Mutations in a nanobody directed at an Immunity protein 30 domain-containing protein

The nanobody covers a surface of the target, an Immunity protein 30 domain-containing protein, where acidic loops border a partly hydrophobic patch of helices. All structures and binding outcomes here come from computed models of the interface, not from measurements.

Target sequence: MLTKDDMLVALHDAITEDQEFELADEIVDAMEASPQPFDLVAPILELIANHPEVDFGSPGELVHFVEKFYHQGYEDLLLESVLKSPTVHNIWMLHRCYNDNDPNLVRQIQTLVGELKKDKTLDSQVRSMIEDLTW

Starting nanobody: EVQLVESGGGLVQAGGSLGLSCSASGLTFSLHNMGWYRQAPGKQREFVARINVNDGTIYADTVKGRFTISRDNAKNTVYLQMNSLKPEDTAVYYCSSKRYFEPRYWGQGTLVTVSS

This is the structural model for those sequences.
Amino acid sequence: MLTKDDMLVALHDAITEDQEFELADEIVDAMEASPQPFDLVAPILELIANHPEVDFGSPGELVHFVEKFYHQGYEDLLLESVLKSPTVHNIWMLHRCYNDNDPNLVRQIQTLVGELKKDKTLDSQVRSMIEDLTW
Amino acid sequence: EVQLVESGGGLVQAGGSLGLSCSASGLTFSLHNMGWYRQAPGKQREFVARINVNDGTIYADTVKGRFTISRDNAKNTVYLQMNSLKPEDTAVYYCSSKRYFEPRYWGQGTLVTVSS
């Protein structure tokens, strides 16, 4: 059985030379069969945040995996990740949560987006993404 | 309709140089990462170079130092300058465009033949 560390190594190895993401089905199966699959959510969000130039898909296997934990702690970890390291991809993930229209979560998301809009040092591609979406 | 049209392919001697260009239409060019891929006979298509919307560049190890990608947003055109060409560079070269959350688009390809 793959360990958590082995799975995380495989995720980093799935980043291709052209900054795409190609994850083998066997690794996805191992992640879903992990005894504690939620423990992979924070490292996956960190991987996404630390590789802003990588196209992880639309939505891709990683997003599908973490969204299984929506209302189980995923959204809180995502908010924290976006606050620390906003990227085009994790802003888009945040907007997917926004579209569910949970009133408490919508308010938290709007507060975070408002703070990002005030940040004059925000990456221009991230700013463009925020401005292209409806919040 | 998105269209990517490559030009500049041809026959060149080993050690020579060749410039490729790719004109794009039907998309907002300045918002797309642009790239070049190549496919030699009997081989899988492989990455060559990419230029991001912020002009950051990425090259395959096999072409680093010999190839240069550039873009002109006013002309909706991406370029690939290929220097110190080798017979191993012989391939059909494809232009590619990608914007987050949209499909990747491909050109029809232009043949580059490097003779020894």

Numbering is sequential along each chain and follows no antibody scheme. Mutated residues belong to the binder, and their contact partners to the target. Each variant is built on and compared with the incumbent, the best design so far.

Arg50→Pro + Asn52→His + Val53→Ile alters CDR2. Arg50 hydrogen-bonds to the target's Asp18 and Glu53 backbones and rests against Gln19, Asn52 hydrogen-bonds to Glu53, and Val53 contacts Gln125. The variant ranks lower and cannot be placed reliably. Lost hydrogen bonds or strand distortion by proline may contribute.

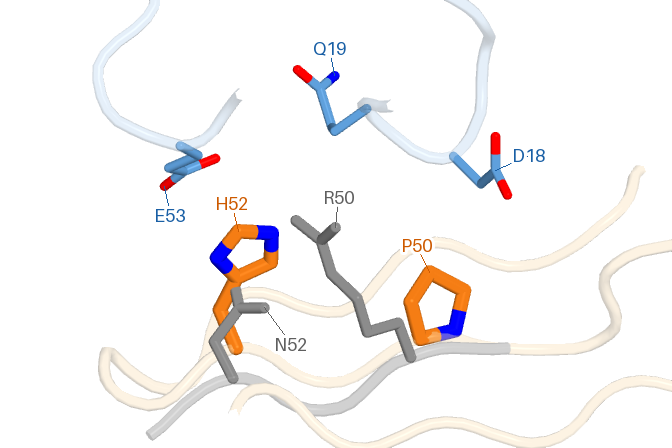
Arg50→Pro + Asn52→His beside target Asp18, Gln19 and Glu53, with old side chains gray, new ones orange and target residues blue. These views use one predicted model apiece and draw its polar contacts as dashes; a bond that most other predictions lack is treated as absent in the text.

Arg50→Ala + Tyr100→Trp + Arg104→Tyr extends into CDR3, where Tyr100 hydrogen-bonds to the target's Pro52 and Val54 backbones and contacts Asp55 and Val88, while Arg104 forms a salt bridge with Glu20. The combination is predicted to impair binding. Its geometry is uncertain, but removing two arginines plausibly weakens attraction to the acidic loops.

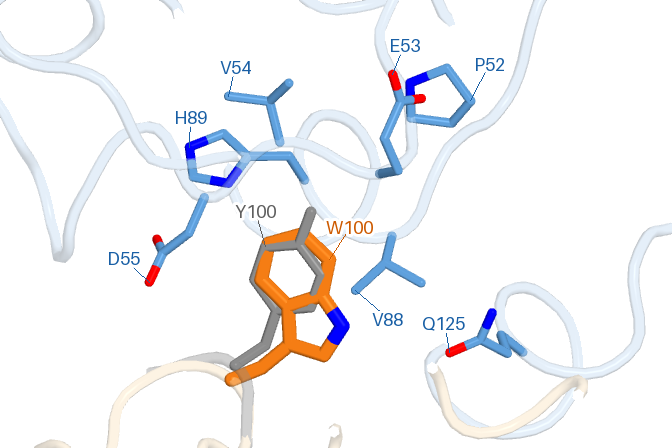
Tyr100→Trp with target Pro52, Val54, Asp55 and Val88.

Arg50→His + Ile58→Trp replaces two residues lying against target Gln19. This variant ranks lower, with no dependable pose. Arginine's backbone hydrogen bonds may be lost without compensation.

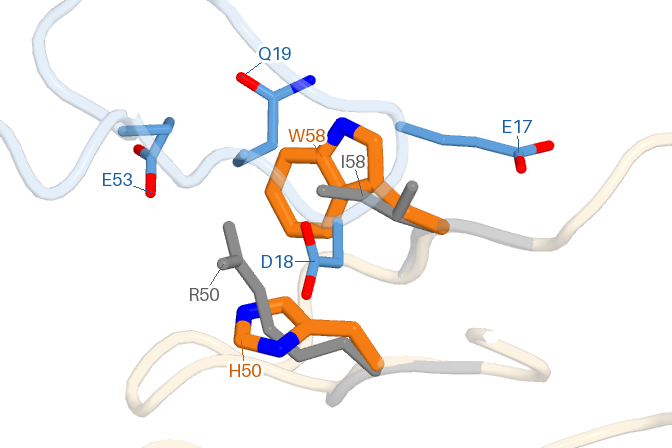
Arg50→His + Ile58→Trp with target Asp18, Gln19 and Glu53.

Arg50→Gly + Arg99→Trp changes the same arginine and another that pairs with target Asp132. The mutations are predicted to destabilize the complex, so the starting design remains the incumbent. New contacts cannot be assigned, though lost positive charge is again a possible cause.

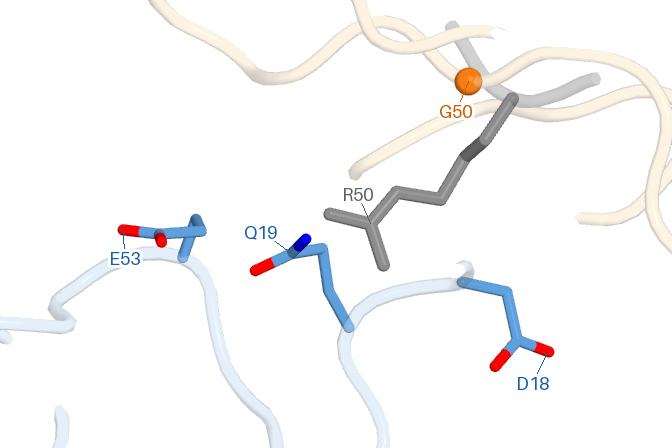
Arg50→Gly with target Asp18, Gln19 and Glu53.

Asn33→Arg + Arg50→His + Asn54→Asp changes Arg50 along with Asn33 in CDR1, which has no consistent contact, and Asn54, which grazes target Glu53 and Gln125. The variant ranks higher and becomes the incumbent. Arg33 hydrogen-bonds to Gln19 and the Glu53 backbone, while His50 lies against Asp18 and Gln19 and hydrogen-bonds to the latter. Binder Tyr100 loses its Val54 bond and Asp55 contact. Arg33 appears to take over part of Arg50's role, although no single mutation can be credited.

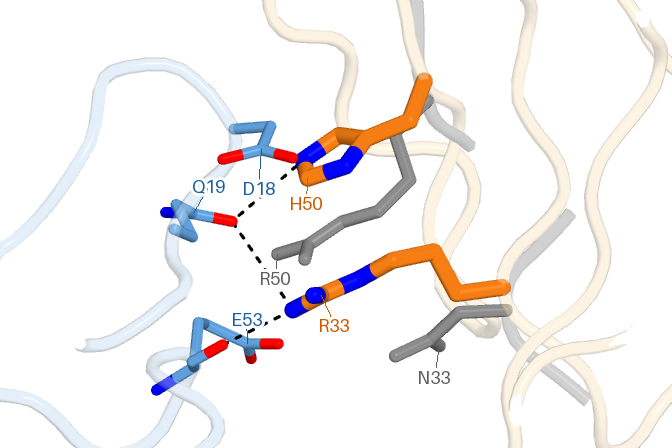
Asn33→Arg + Arg50→His with target Asp18, Gln19 and Glu53.

Arg33→Phe + His50→Arg replaces both new hydrogen-bond partners of target Gln19. It is predicted to impair binding. Arg50 recovers its original contacts, and binder Arg99 and Tyr100 gain bonds to Asp132 and Val54, but Phe33 merely rests on Glu53. Losing the Gln19 hydrogen bonds may outweigh these gains.

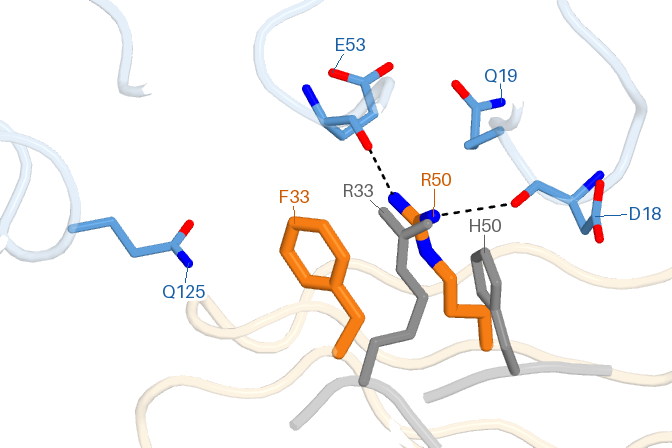
Arg33→Phe + His50→Arg with target Asp18, Gln19 and Glu53.

His50→Ser + Tyr100→Trp + Phe101→Ile spans both regions of the site. His50 meets target Asp18 and Gln19, Tyr100 meets Pro52 and Val88, and Phe101 sits against Ser58, Trp92 and Met129. The variant ranks far lower and lacks a reliable pose. A poorer fit of CDR3 against the helices is one possibility.

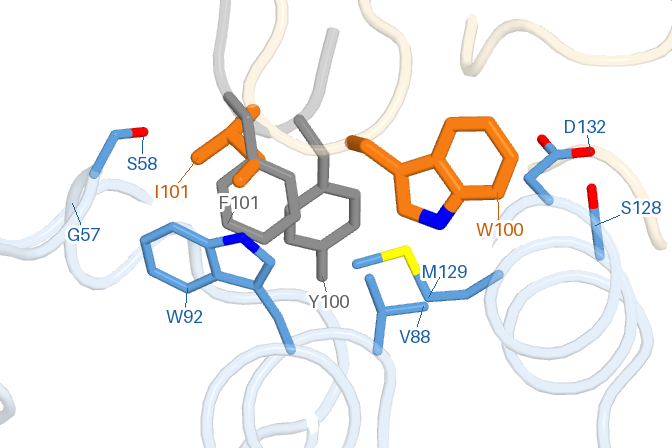
Tyr100→Trp + Phe101→Ile with target Val88, Trp92 and Met129.

Asn52→Arg + Tyr100→Lys + Phe101→Leu changes the same aromatic pair and Asn52, which now brushes target Gln19 and Glu53. It is predicted to destabilize the complex. The contacts are unresolved, but leucine may cover the hydrophobic patch less well than phenylalanine.

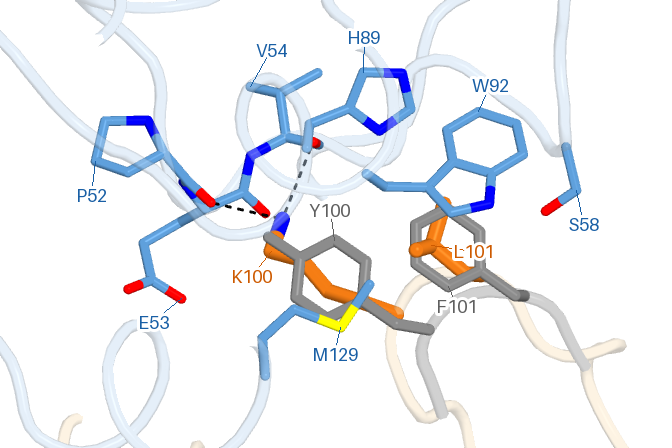
Tyr100→Lys + Phe101→Leu with target Pro52, Trp92 and Met129.

Arg33→Gln + His50→Tyr + Phe101→Ile replaces the hydrogen-bond partners of target Gln19 and the ring against Trp92. It is predicted to impair binding severely. No trustworthy pose emerges, perhaps because loop and helix contacts are disturbed together.

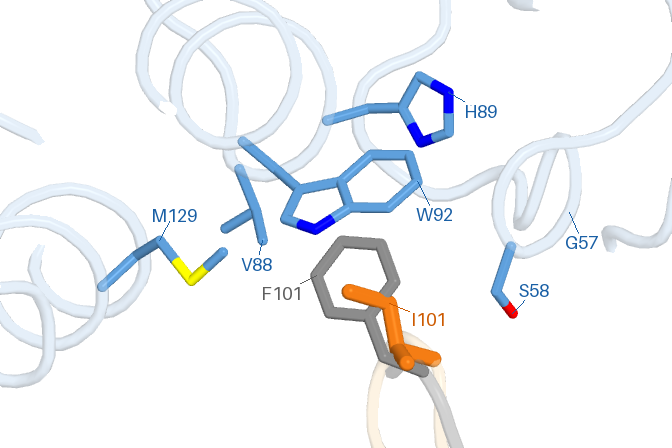
Phe101→Ile with target Ser58, Trp92 and Met129.

Arg33→Asn + Ile58→Tyr + Arg104→Val changes two residues contacting target Gln19 and the salt-bridge partner of Glu20. The variant ranks far lower, and its placement is uncertain. Removing two positive charges facing acidic loops probably contributes.

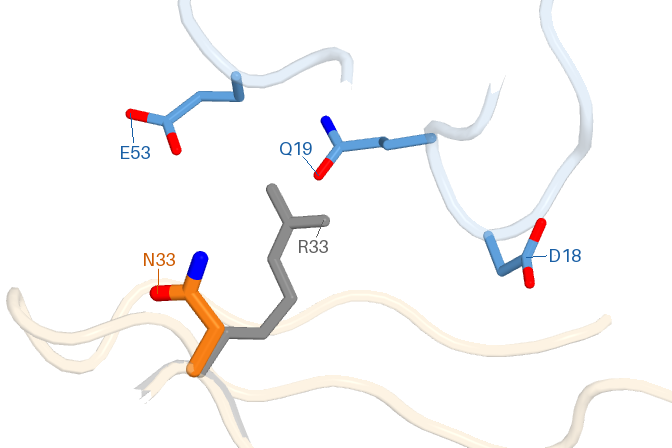
Arg33→Asn with target Asp18, Gln19 and Glu53.

Tyr59→Arg + Tyr100→Val + Arg104→Glu alters a marginal contact with target Glu17, the contacts with Pro52 and Val88, and the Glu20 salt bridge. It is predicted to destabilize the complex greatly. No pose is reliable, but Glu104 would be expected to repel Glu20.

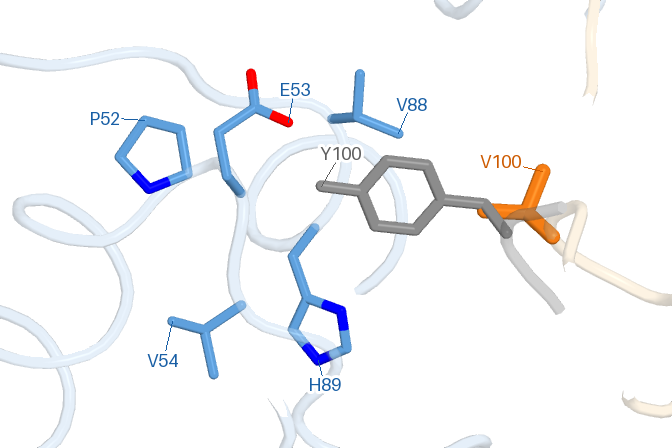
Tyr100→Val with target Pro52, Val54 and Val88.

Leu31→Lys + Tyr100→Pro changes a CDR1 residue without a consistent partner and the tyrosine contacting target Pro52 and Val88. The pair is predicted to improve binding and is carried forward. Lys31 grazes Ser128 and Asp132, and Pro100 keeps the Val88 contact without the Pro52 hydrogen bond. Binder Phe101 gains Val88 and His89, while Arg99 regains its Asp132 salt bridge. Proline may shape CDR3 favorably and lysine may add useful charge, but their effects are not separated.

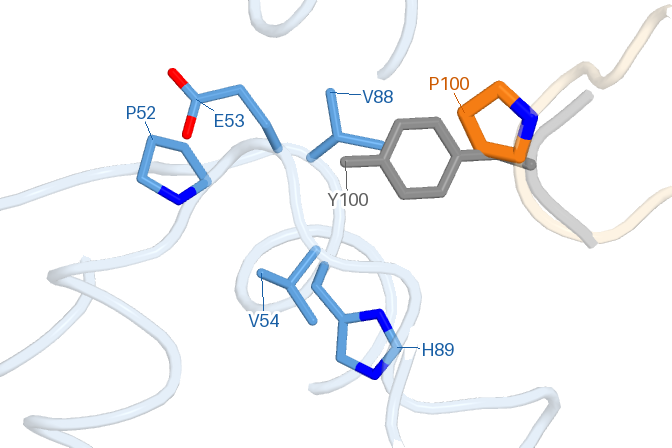
Tyr100→Pro with target Pro52, Val88 and His89.

Lys31→Ser + Phe101→Tyr replaces the lysine near target Asp132 and the ring contacting Ser58, Val88, His89, Trp92 and Met129. The variant ranks lower. Ser31 has no stable partner, Tyr101 retains only Trp92 and Met129, and binder Arg33 and Arg99 lose their bonds to Gln19 and Asp132. The added hydroxyl may suit the patch poorly, and the lost charge may also matter.

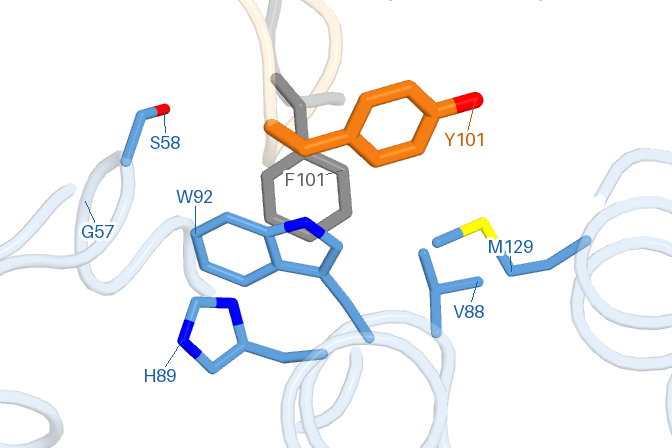
Phe101→Tyr with target Val88, His89, Trp92 and Met129.

Ile58→Trp + Tyr59→Phe changes neighbors that rest on target Gln19 and brush Glu17, respectively. The variant is predicted to stabilize the complex and becomes the incumbent. Trp58 spans Gln19 and Glu53, while Phe59 stays peripheral. Gln19 loses its hydrogen bond from binder Arg33 and its packing with His50. The broad indole probably adds useful contact, suggesting that the earlier result with Trp58 and His50 reflected a different background, which lacked Arg33 among other changes.

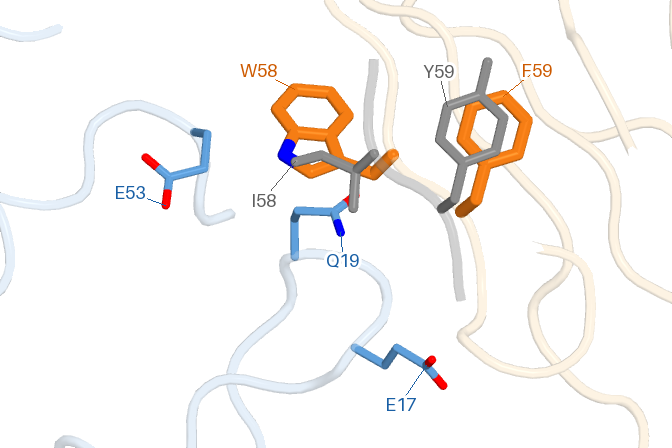
Ile58→Trp + Tyr59→Phe with target Glu17, Gln19 and Glu53.

Asn52→Asp + Asp55→Gly + Gly56→Lys alters the binder's CDR2, where Asn52 now grazes target Gln125 and the other two make no lasting contact. It ranks higher, and all three mutations are kept. The contacts are essentially unchanged and do not explain the gain, which might reflect loop shape or a more positive net charge.

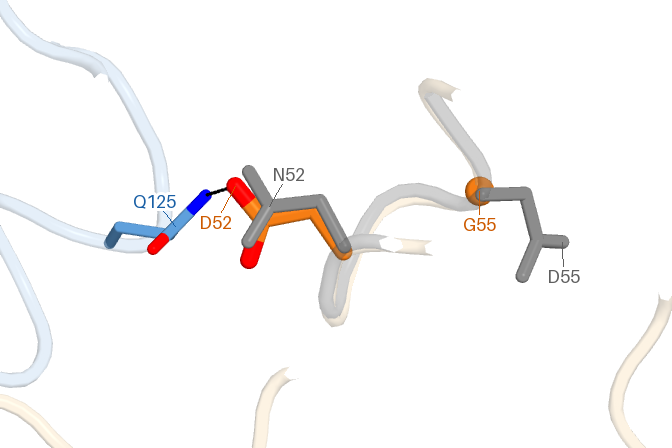
Asn52→Asp + Asp55→Gly with target Gln125.

Asp54→Glu + Phe101→Pro changes a residue skimming target Gln125 and the ring on the hydrophobic patch. It is predicted to impair binding sharply. Glu54 approaches the like-charged Asp123. Pro101 retains Trp92 and Met129 and makes a backbone hydrogen bond to Ser58, but loses Val88 and His89. Binder Pro100 also leaves Val88, joining Lys98 against target Asp55. Both repulsion and reduced hydrophobic coverage are plausible causes.

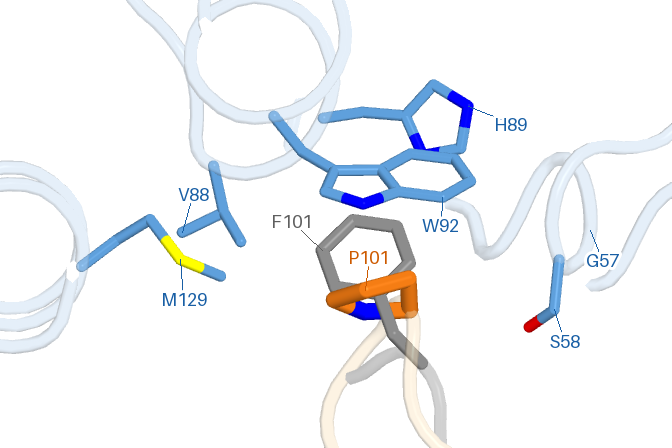
Phe101→Pro with target Ser58, Val88, Trp92 and Met129.

Val53→Thr + Trp58→Gln + Arg104→Tyr replaces the valine on target Gln125, the indole across Gln19 and Glu53, and the arginine paired with Glu20. The variant ranks far lower. Thr53 hydrogen-bonds to Gln125, Gln58 to the Glu17 backbone and Tyr104 to Glu20, while binder Arg33 and Asp54 gain bonds to Gln19 and Gln125. These apparently cannot replace the salt bridge and broader packing, perhaps because polar groups must shed water to form them.

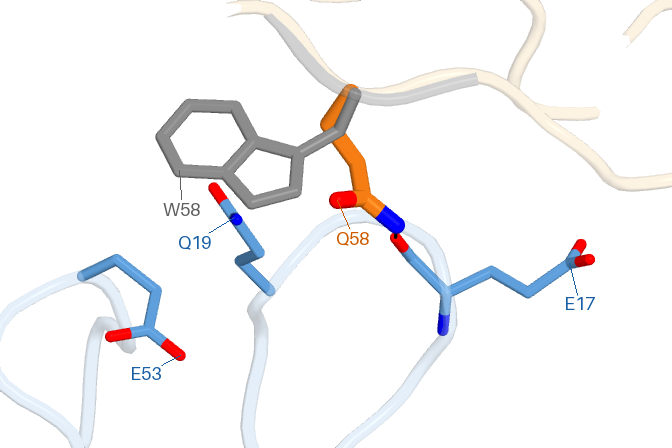
Trp58→Gln with target Glu17, Gln19 and Glu53.

Lys98→Leu + Arg99→His replaces the salt-bridge partners of target Asp55 and Asp132. It is predicted to destabilize the complex greatly. The pose is uncertain, but losing both charge pairs is a likely reason.

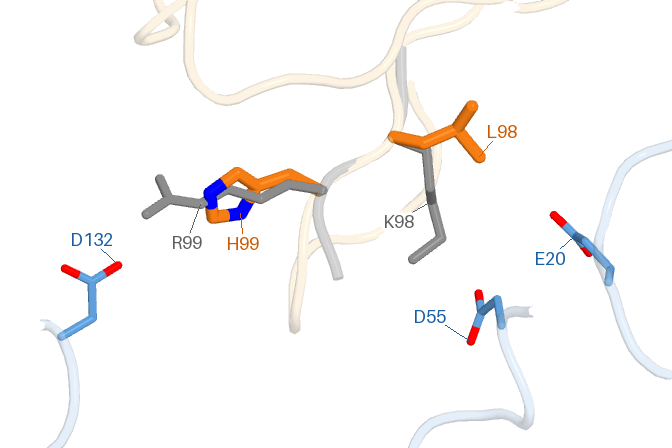
Lys98→Leu + Arg99→His with target Glu20, Asp55 and Asp132.

The best design carries Leu31→Lys + Asn33→Arg + Arg50→His + Asn52→Asp + Asn54→Asp + Asp55→Gly + Gly56→Lys + Ile58→Trp + Tyr59→Phe + Tyr100→Pro. It ranks far higher than the start, with a confidently predicted interface.

Final nanobody: EVQLVESGGGLVQAGGSLGLSCSASGLTFSKHRMGWYRQAPGKQREFVAHIDVDGKTWFADTVKGRFTISRDNAKNTVYLQMNSLKPEDTAVYYCSSKRPFEPRYWGQGTLVTVSS

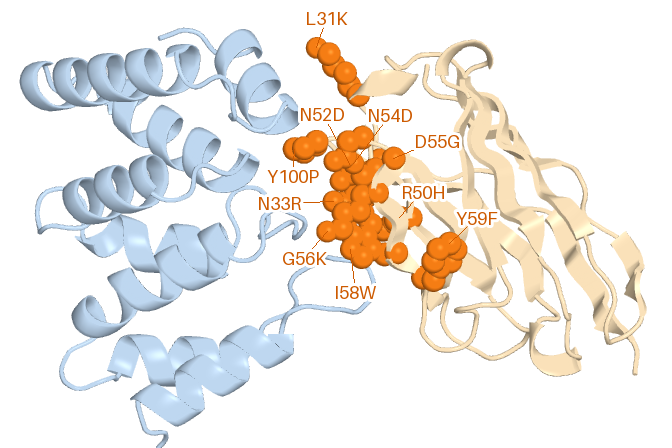
The final complex, with the target pale blue, the binder pale orange and side chains differing from the start as orange spheres.

Overall, the predictions favor positive side chains facing the target's acids: binder Lys31 and Arg99 pair with Asp132, Lys98 with Asp55, and Arg104 with Glu20. Along the target's loops, they favor hydrogen bonds from Arg33 to the Glu53 backbone and from His50 to Gln19, with a broad aromatic at binder position 58. Framework Tyr37, Phe47 and Asp61 contact target Glu17 or Asp18, but their preferences are untested.

On the helices, the models favor binder Val53 against Gln125, Pro100 against Val88, and Phe101 across Val88, His89, Trp92 and Met129. Because the mutations come in groups, these individual preferences remain inferences. The predictions argue against replacing Phe101, removing positive charge without compensation, bringing further acids close to the target's own, or trading salt bridges and broad packing for neutral hydrogen bonds.